Interviewer: Which surface of the target does this nanobody cover? The target is the Streptomyces transcriptional regulatory protein DegU, possibly just one domain of it: MKPLTENHPLDFSCLTGREVEVLLLLASGEQNRRLARHLGIAERTIRAHTASIVRKLRLKSRFEAAIVAHLYADDIKDLETTQQRSAA

The starting nanobody is: EVKLVESGGGLVQPGGSLRLSCAASGSTSSISIMGWYRQTPGKQRDLVADIFGEGYTLYGDSVKGRFTISRDNTKNTVYLQMNSLKPEDTAVYYCYGWTLDKKNYWGQGTQVTVSS

This is the structural model for those sequences.
């Protein structure tokens, strides 16, 4: 079951800056080994951030996280367009 | 605070090239992502390219293979080399910065027009 924003808004504010960075990169669809090489960090660090992201956003998998990153990149970055949504 | 200033926009014929520049000043040490977005009237802005602190790059699907983002960290400047320009690339291009404390910064925008 994929609870992608149907009556359950995703709350990206609970992510750290590093978790936001990793989440945005998951939209690329690249394997963790390649992301780790490109970012200059260990593969295990990518896995740890991914697991934390999945848990904090209450997703089922890395695949769901990649979909969320693709669909909601602007919200994840907290761009100006998100300020037009209801603040409530 | 971070201030972003774009340059390099203009009018170009289809198939031509332009190079955009964006210089960052102020509290630049915390910038993790820099990049470019573009917007046409009546539409949402679209990601053109992001570059992350270690040099990892992401591109919008419509510009892959034609545009190249690069970053000079010693000058706190990002560049967008735009080749093989099409009329569909006509837009206001905004420099974008994102810091690790999750704050966004925008330039004022520069117009790119691709027309015969």
């Amino acid at each position: 079951m994929k609870p992608l924003t149907e009556n359950h808004p995703l709350d990206f504010s609970c992510l750290t800056g590093r978790e936001v960075e990793v989440l945005l990169l998951l939209a690329s669809g690249e394997q963790n080994r390649r992301l780790a090489r490109h970012l200059g960090i260990a593969e295990r660090t990518i896995r740890a951030h991914t697991a934390s992201i999945v848990r904090k956003l209450r997703l089922k998998s890395r695949f769901e996280a990649a979909i969320v990153a693709h669909l909601y990149a602007d919200d994840i970055k907290d761009l100006e367009t998100t300020q037009q949504r209801s603040a409530a | 605070e971070v201030k972003l200033v774009e340059s390099g926009g203009g009018l170009v014929q289809p198939g031509g090239s332009l190079r955009l520049s964006c210089a960052a000043s102020g509290s630049t040490s915390s910038i993790s992502i820099m990049g470019w977005y573009r917007q046409t009237p009546g539409k949402q802005r679209d990601l053109v390219a992001d570059i992350f602190g270690e040099g990892y790059t992401l591109y919008g699907d419509s510009v892959k293979g034609r545009f190249t983002i690069s970053r000079d960290n010693t000058k706190n400047t990002v560049y967008l080399q735009m080749n093989s320009l099409k009329p569909e690339d006509t837009a206001v291009y905004y420099c974008y910065g994102w810091t690790l404390d999750k704050k966004n910064y925008w330039g004022q925008g520069t117009q790119v027009t691709v027309s015969s």

Designer: It covers a largely helical face, where the target's Val20, Leu24, Leu25 and Leu79 offer hydrophobic surface near the charged Glu21 and Lys77. Numbering runs sequentially along each chain, not by an antibody scheme. All structures and outcomes here are predictions, with no measured affinities behind them.

Interviewer: Take the binder swaps Leu58→Arg/Trp98→Phe. Leu58 in CDR2 grazes target Leu24 and Ser28, while Trp98 in CDR3 rests on target Gly17, Val20 and Lys77.

Designer: Against the starting design, this mutant is computed to be strongly unfavorable, with no reliable binding pose. A smaller ring may cover less surface, but the pair doesn't separate the causes.

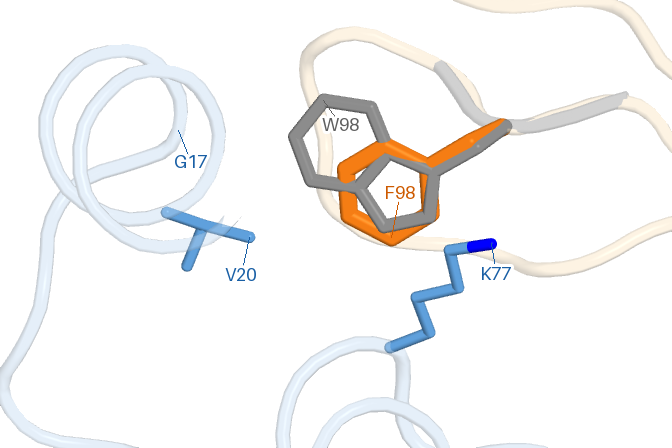
Trp98→Phe is shown with target Gly17, Val20 and Lys77; in close-ups, the old side chain is gray, the new one orange and the target blue. The close-ups each come from a single predicted structure, whose polar contacts are dashed; the text follows the consensus of the predictions, so the two can differ.

Interviewer: What about Glu54→Ile/Lys102→Arg? Glu54 in CDR2 touches target Leu39. Lys102 in CDR3 lies on target Gly17 and hydrogen-bonds to the backbone of Ser13 and Leu15.

Designer: The pair is computed to be favorable and becomes the running best. Ile54 touches target His38 as well as Leu39. Arg102 bonds to the target backbone at Phe12 and Leu15, and lies against Gly17 and Val20. Isoleucine plausibly suits a leucine neighbor, and arginine offers more hydrogen-bond donors, though neither earns sole credit.

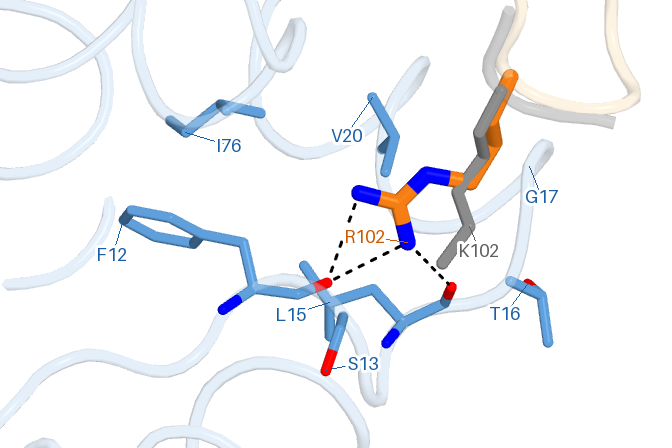
Lys102→Arg is shown with target Phe12, Ser13, Leu15, Gly17 and Val20.

Interviewer: And Arg102→Ile, replacing that backbone-bonding side chain?

Designer: It is computed to be unfavorable. Ile102 touches only target Gly17, the pose moves, and binder Tyr56 and Trp106 lose target Glu30 and Leu79, respectively. Isoleucine's side chain cannot donate hydrogen bonds, which probably loosens an anchor.

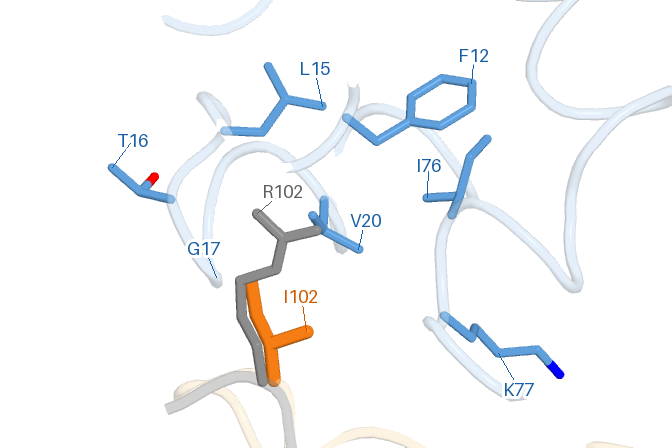
Arg102→Ile is shown with target Phe12, Leu15, Gly17 and Val20.

Interviewer: How does Arg102→Gly fare at the same site?

Designer: That swap is computed to be very unfavorable, and no dependable pose emerges. Glycine presumably gives up both the bonds and the packing.

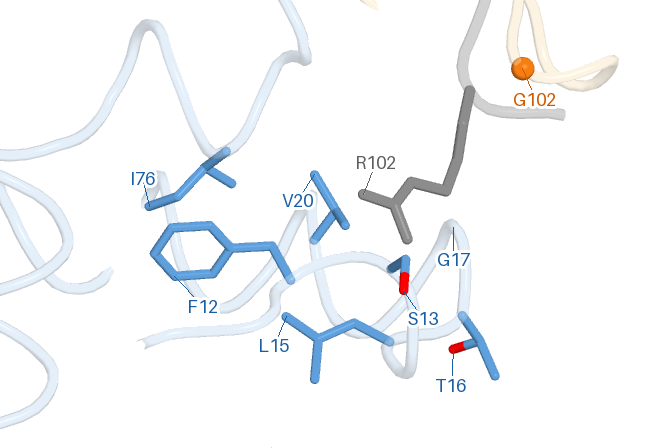
Arg102→Gly is shown with target Phe12, Leu15, Gly17 and Val20.

Interviewer: Consider Ser32→Tyr/Arg102→Leu. Ser32 in CDR1 hydrogen-bonds to target Glu21, and Arg102 holds the target backbone.

Designer: Together they are computed to be highly unfavorable, leaving the pose uncertain. Leucine cannot make arginine's bonds, and tyrosine may crowd serine's site; either could be responsible.

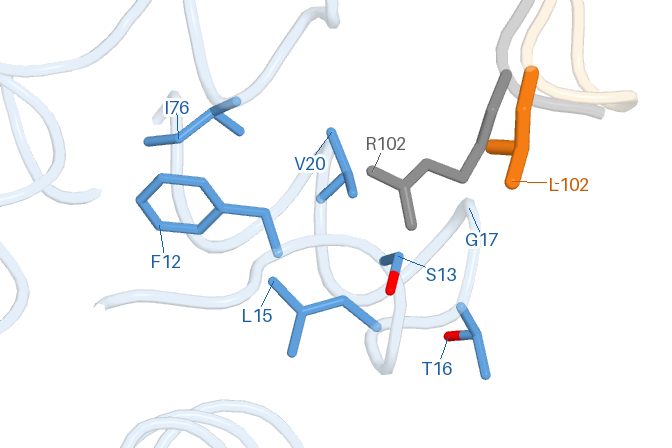
Arg102→Leu is shown with target Phe12, Leu15, Gly17 and Val20.

Interviewer: What happens with Ile54→Val/Arg102→Met, given Ile54's contacts with target His38 and Leu39 and Arg102's with the backbone?

Designer: The result is computed to be strongly unfavorable. Val54 keeps both partners. Met102 lies on target Thr16, Gly17 and Val20 without the backbone bonds, and binder Tyr37 and Trp106 lose target Leu79. Length alone seems insufficient at 102, though valine may contribute.

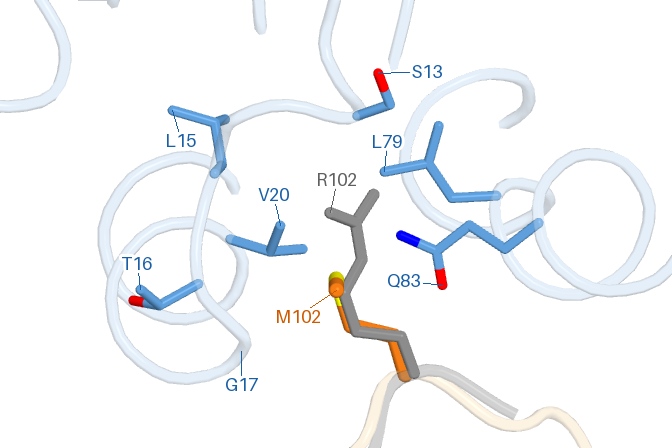
Arg102→Met is shown with target Leu15, Thr16, Gly17 and Val20.

Interviewer: Binder Tyr96 in CDR3 leans on target Lys77 and Leu79. What does Tyr96→Asp do?

Designer: It is computed to be unfavorable by a wide margin. Asp96 forms a salt bridge with target Lys77, and binder Trp98 gains contact with that lysine, including a backbone bond, while binder Asn104 loses its own bond there. The new charge pair apparently cannot replace a ring covering target Leu79.

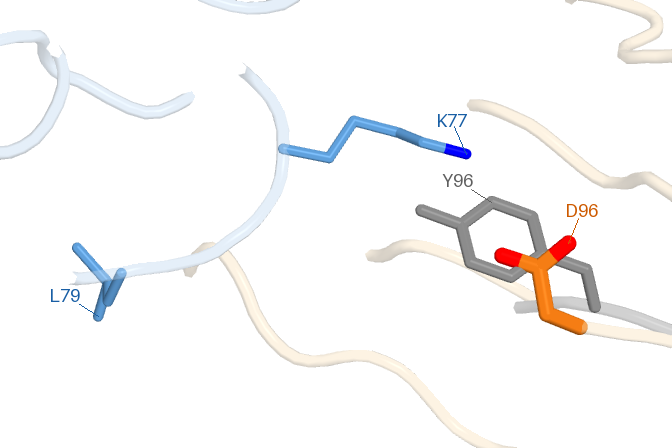
Tyr96→Asp is shown with target Lys77 and Leu79.

Interviewer: And Leu58→Arg alone, where leucine only brushes target Leu24 and Ser28?

Designer: This mutant is computed to be very unfavorable. Arg58 sits close to target Lys77, the pose changes, and binder Tyr56 loses target Glu30. Repulsion from placing a positive charge at that particular spot is a plausible cause.

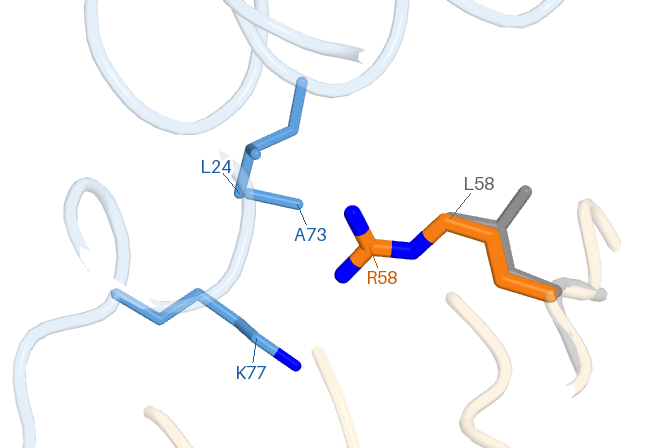
Leu58→Arg is shown with target Leu24, Ala73 and Lys77.

Interviewer: Take Tyr56→Phe/Tyr96→Thr. Tyr56 in CDR2 contacts target Leu25, Ser28, Glu30 and His38, while Tyr96 covers target Lys77 and Leu79.

Designer: The combination is computed to be highly unfavorable, with no trustworthy pose. One swap removes a hydroxyl and the other a ring, and their effects can't be separated.

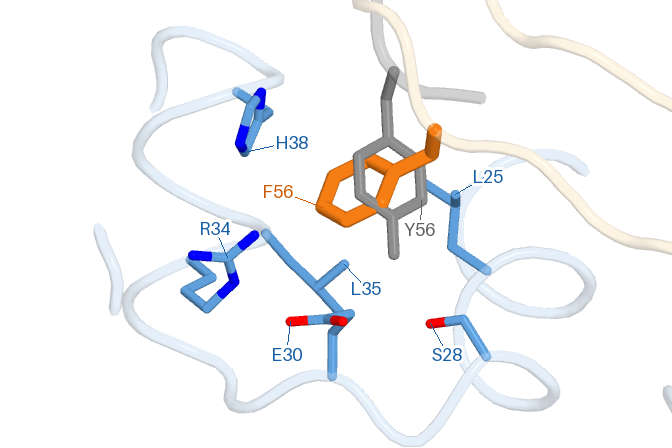
Tyr56→Phe is shown with target Leu25, Ser28, Glu30 and His38.

Interviewer: What of Asp50→Gln/Leu100→Lys? Asp50 in CDR2 salt-bridges target Lys77, and Leu100 in CDR3 skims target Gly17 and Glu21.

Designer: These swaps are computed to be strongly unfavorable, and the pose is unresolved. Neutral glutamine cannot keep the salt bridge, a likely cost, but the new lysine may matter too.

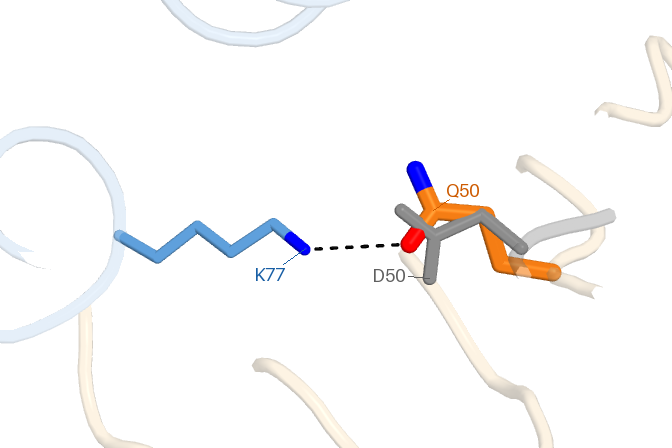
Asp50→Gln is shown with target Lys77.

Interviewer: Binder Asn104 in CDR3 bonds to the backbone of target Lys77 and Asp78 and touches Leu79. How about Asn104→Asp?

Designer: Although similar in shape, it is computed to be very unfavorable, yielding no reliable pose. Aspartate lacks the amide donor and brings negative charge near target Asp78, which may explain it.

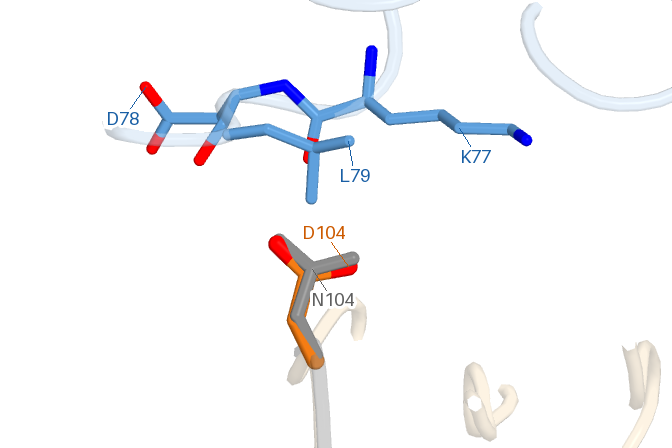
Asn104→Asp is shown with target Lys77, Asp78 and Leu79.

Interviewer: What does Leu58→Tyr do to leucine's light contact with target Leu24 and Ser28?

Designer: It is computed to be favorable, so Tyr58 joins Ile54 and Arg102 in the running best. The tyrosine makes no consistent target contact, so the contacts don't explain the gain.

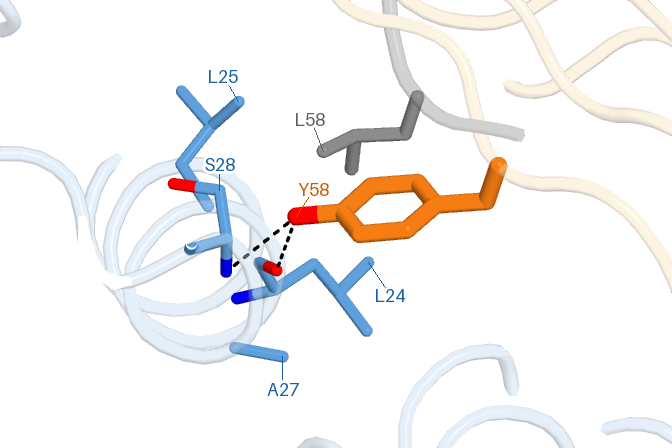
Leu58→Tyr is shown with target Leu24, Leu25, Ala27 and Ser28.

Interviewer: Then Tyr58→Trp/Arg102→Ser, changing that free tyrosine and the arginine on the target backbone?

Designer: This pair is computed to be highly unfavorable, without a convincing pose. Serine is probably too short to make arginine's bonds, though tryptophan's share is unknown.

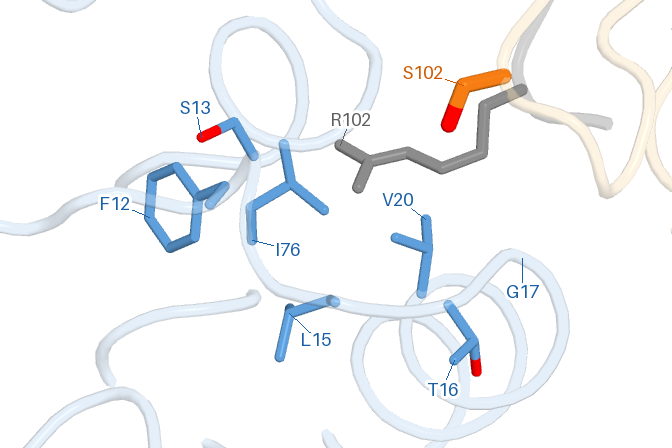
Arg102→Ser is shown with target Phe12, Leu15, Gly17 and Val20.

Interviewer: And Tyr58→Lys, again replacing the tyrosine that has no stable partner?

Designer: The swap is computed to be favorable, and Lys58 enters the running best. It only grazes target His70 and Ala73, too little to explain the result. Positive charge alone therefore can't account for Arg58's result; where the side chain ends up may matter.

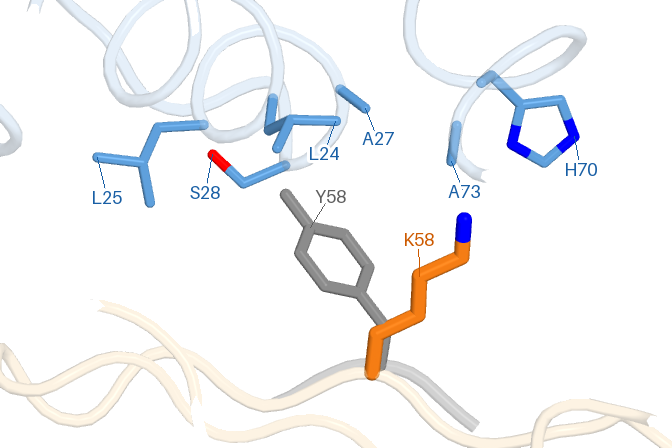
Tyr58→Lys is shown with target Leu24, Ser28, His70 and Ala73.

Interviewer: Binder Asn104 now bonds to target Lys77's backbone and touches Leu79. What about Asn104→Phe?

Designer: That mutant is computed to be strongly unfavorable. Phe104 lies against target Lys77 and Asp78 without the bond, while binder Tyr96 gains a bond to target Lys77 but loses Leu79. Like aspartate, phenylalanine lacks a side-chain donor, suggesting that the amide matters.

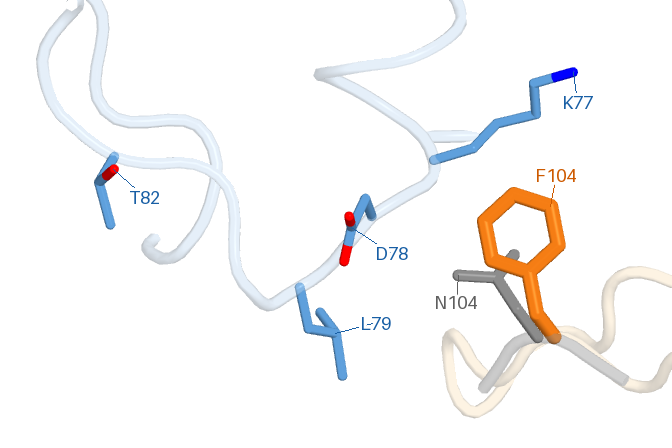
Asn104→Phe is shown with target Lys77, Asp78 and Leu79.

Interviewer: Binder Leu100 now rests on target Glu21. How does Leu100→Tyr compare?

Designer: It is computed to be unfavorable by a large margin. Tyr100 keeps that contact and adds a hydrogen bond to target Glu21, so the contacts leave the loss unexplained.

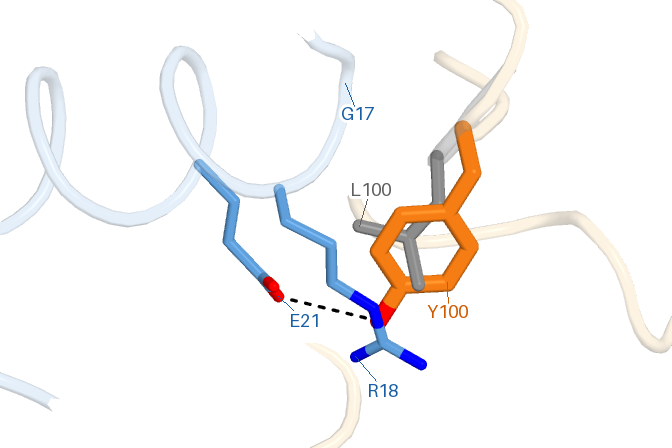
Leu100→Tyr is shown with target Gly17, Arg18 and Glu21.

Interviewer: And Leu100→Asn, at that same contact with target Glu21?

Designer: This swap is computed to be very unfavorable. Asn100 scarcely reaches target Gly17 and Glu21. Binder Trp98 gains target Lys77, but binder Ile54 loses target Leu25. With the tyrosine result, this suggests that leucine's size and nonpolar shape suit the site.

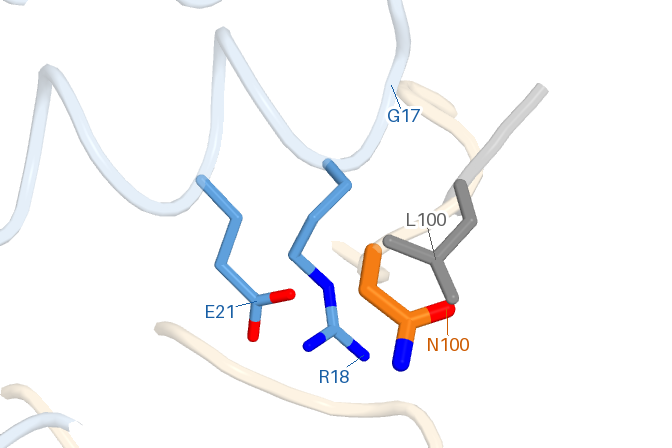
Leu100→Asn is shown with target Gly17, Arg18 and Glu21.

Interviewer: Which design comes out best overall?

Designer: The one carrying Glu54→Ile/Leu58→Lys/Lys102→Arg. It is computed to be far more favorable than the start, with a confidently predicted interface: EVKLVESGGGLVQPGGSLRLSCAASGSTSSISIMGWYRQTPGKQRDLVADIFGIGYTKYGDSVKGRFTISRDNTKNTVYLQMNSLKPEDTAVYYCYGWTLDRKNYWGQGTQVTVSS

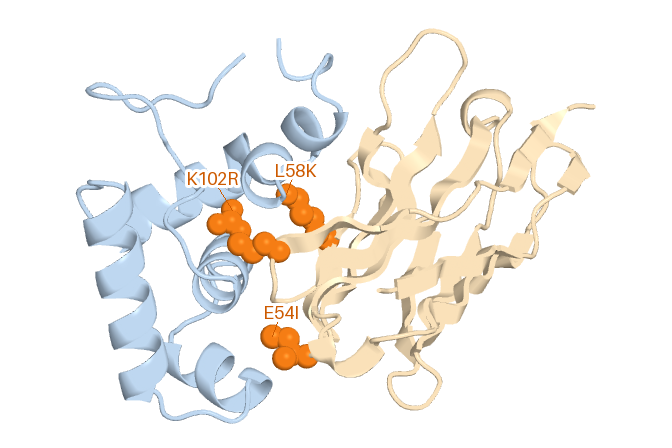
The final complex shows the target in pale blue and the binder in pale orange, with side chains that differ from the start as orange spheres.

Interviewer: So what does this target want from a binder?

Designer: The predictions favor side-chain donors for its exposed backbone: binder Arg102 at target Phe12 and Leu15, and binder Asn104 at target Lys77. They favor keeping binder Tyr96 over target Lys77 and Leu79, and binder Leu100 against target Glu21.

Other parts of the modelled interface are not tested singly. Binder Phe52, Ile54 and Tyr56 cover the patch around target Leu25, binder Trp98 covers target Gly17 and Val20, and framework Tyr37 and Trp106 flank target Leu79. Binder Asp50 pairs with target Lys77, and binder Ser32 with target Glu21.

Lysine is preferred at binder position 58, for unclear reasons. The predictions argue against arginine there, against short or nonpolar side chains at 102, against losing the amide at 104, and against trading the packing of Tyr96 or Leu100 for a new polar contact.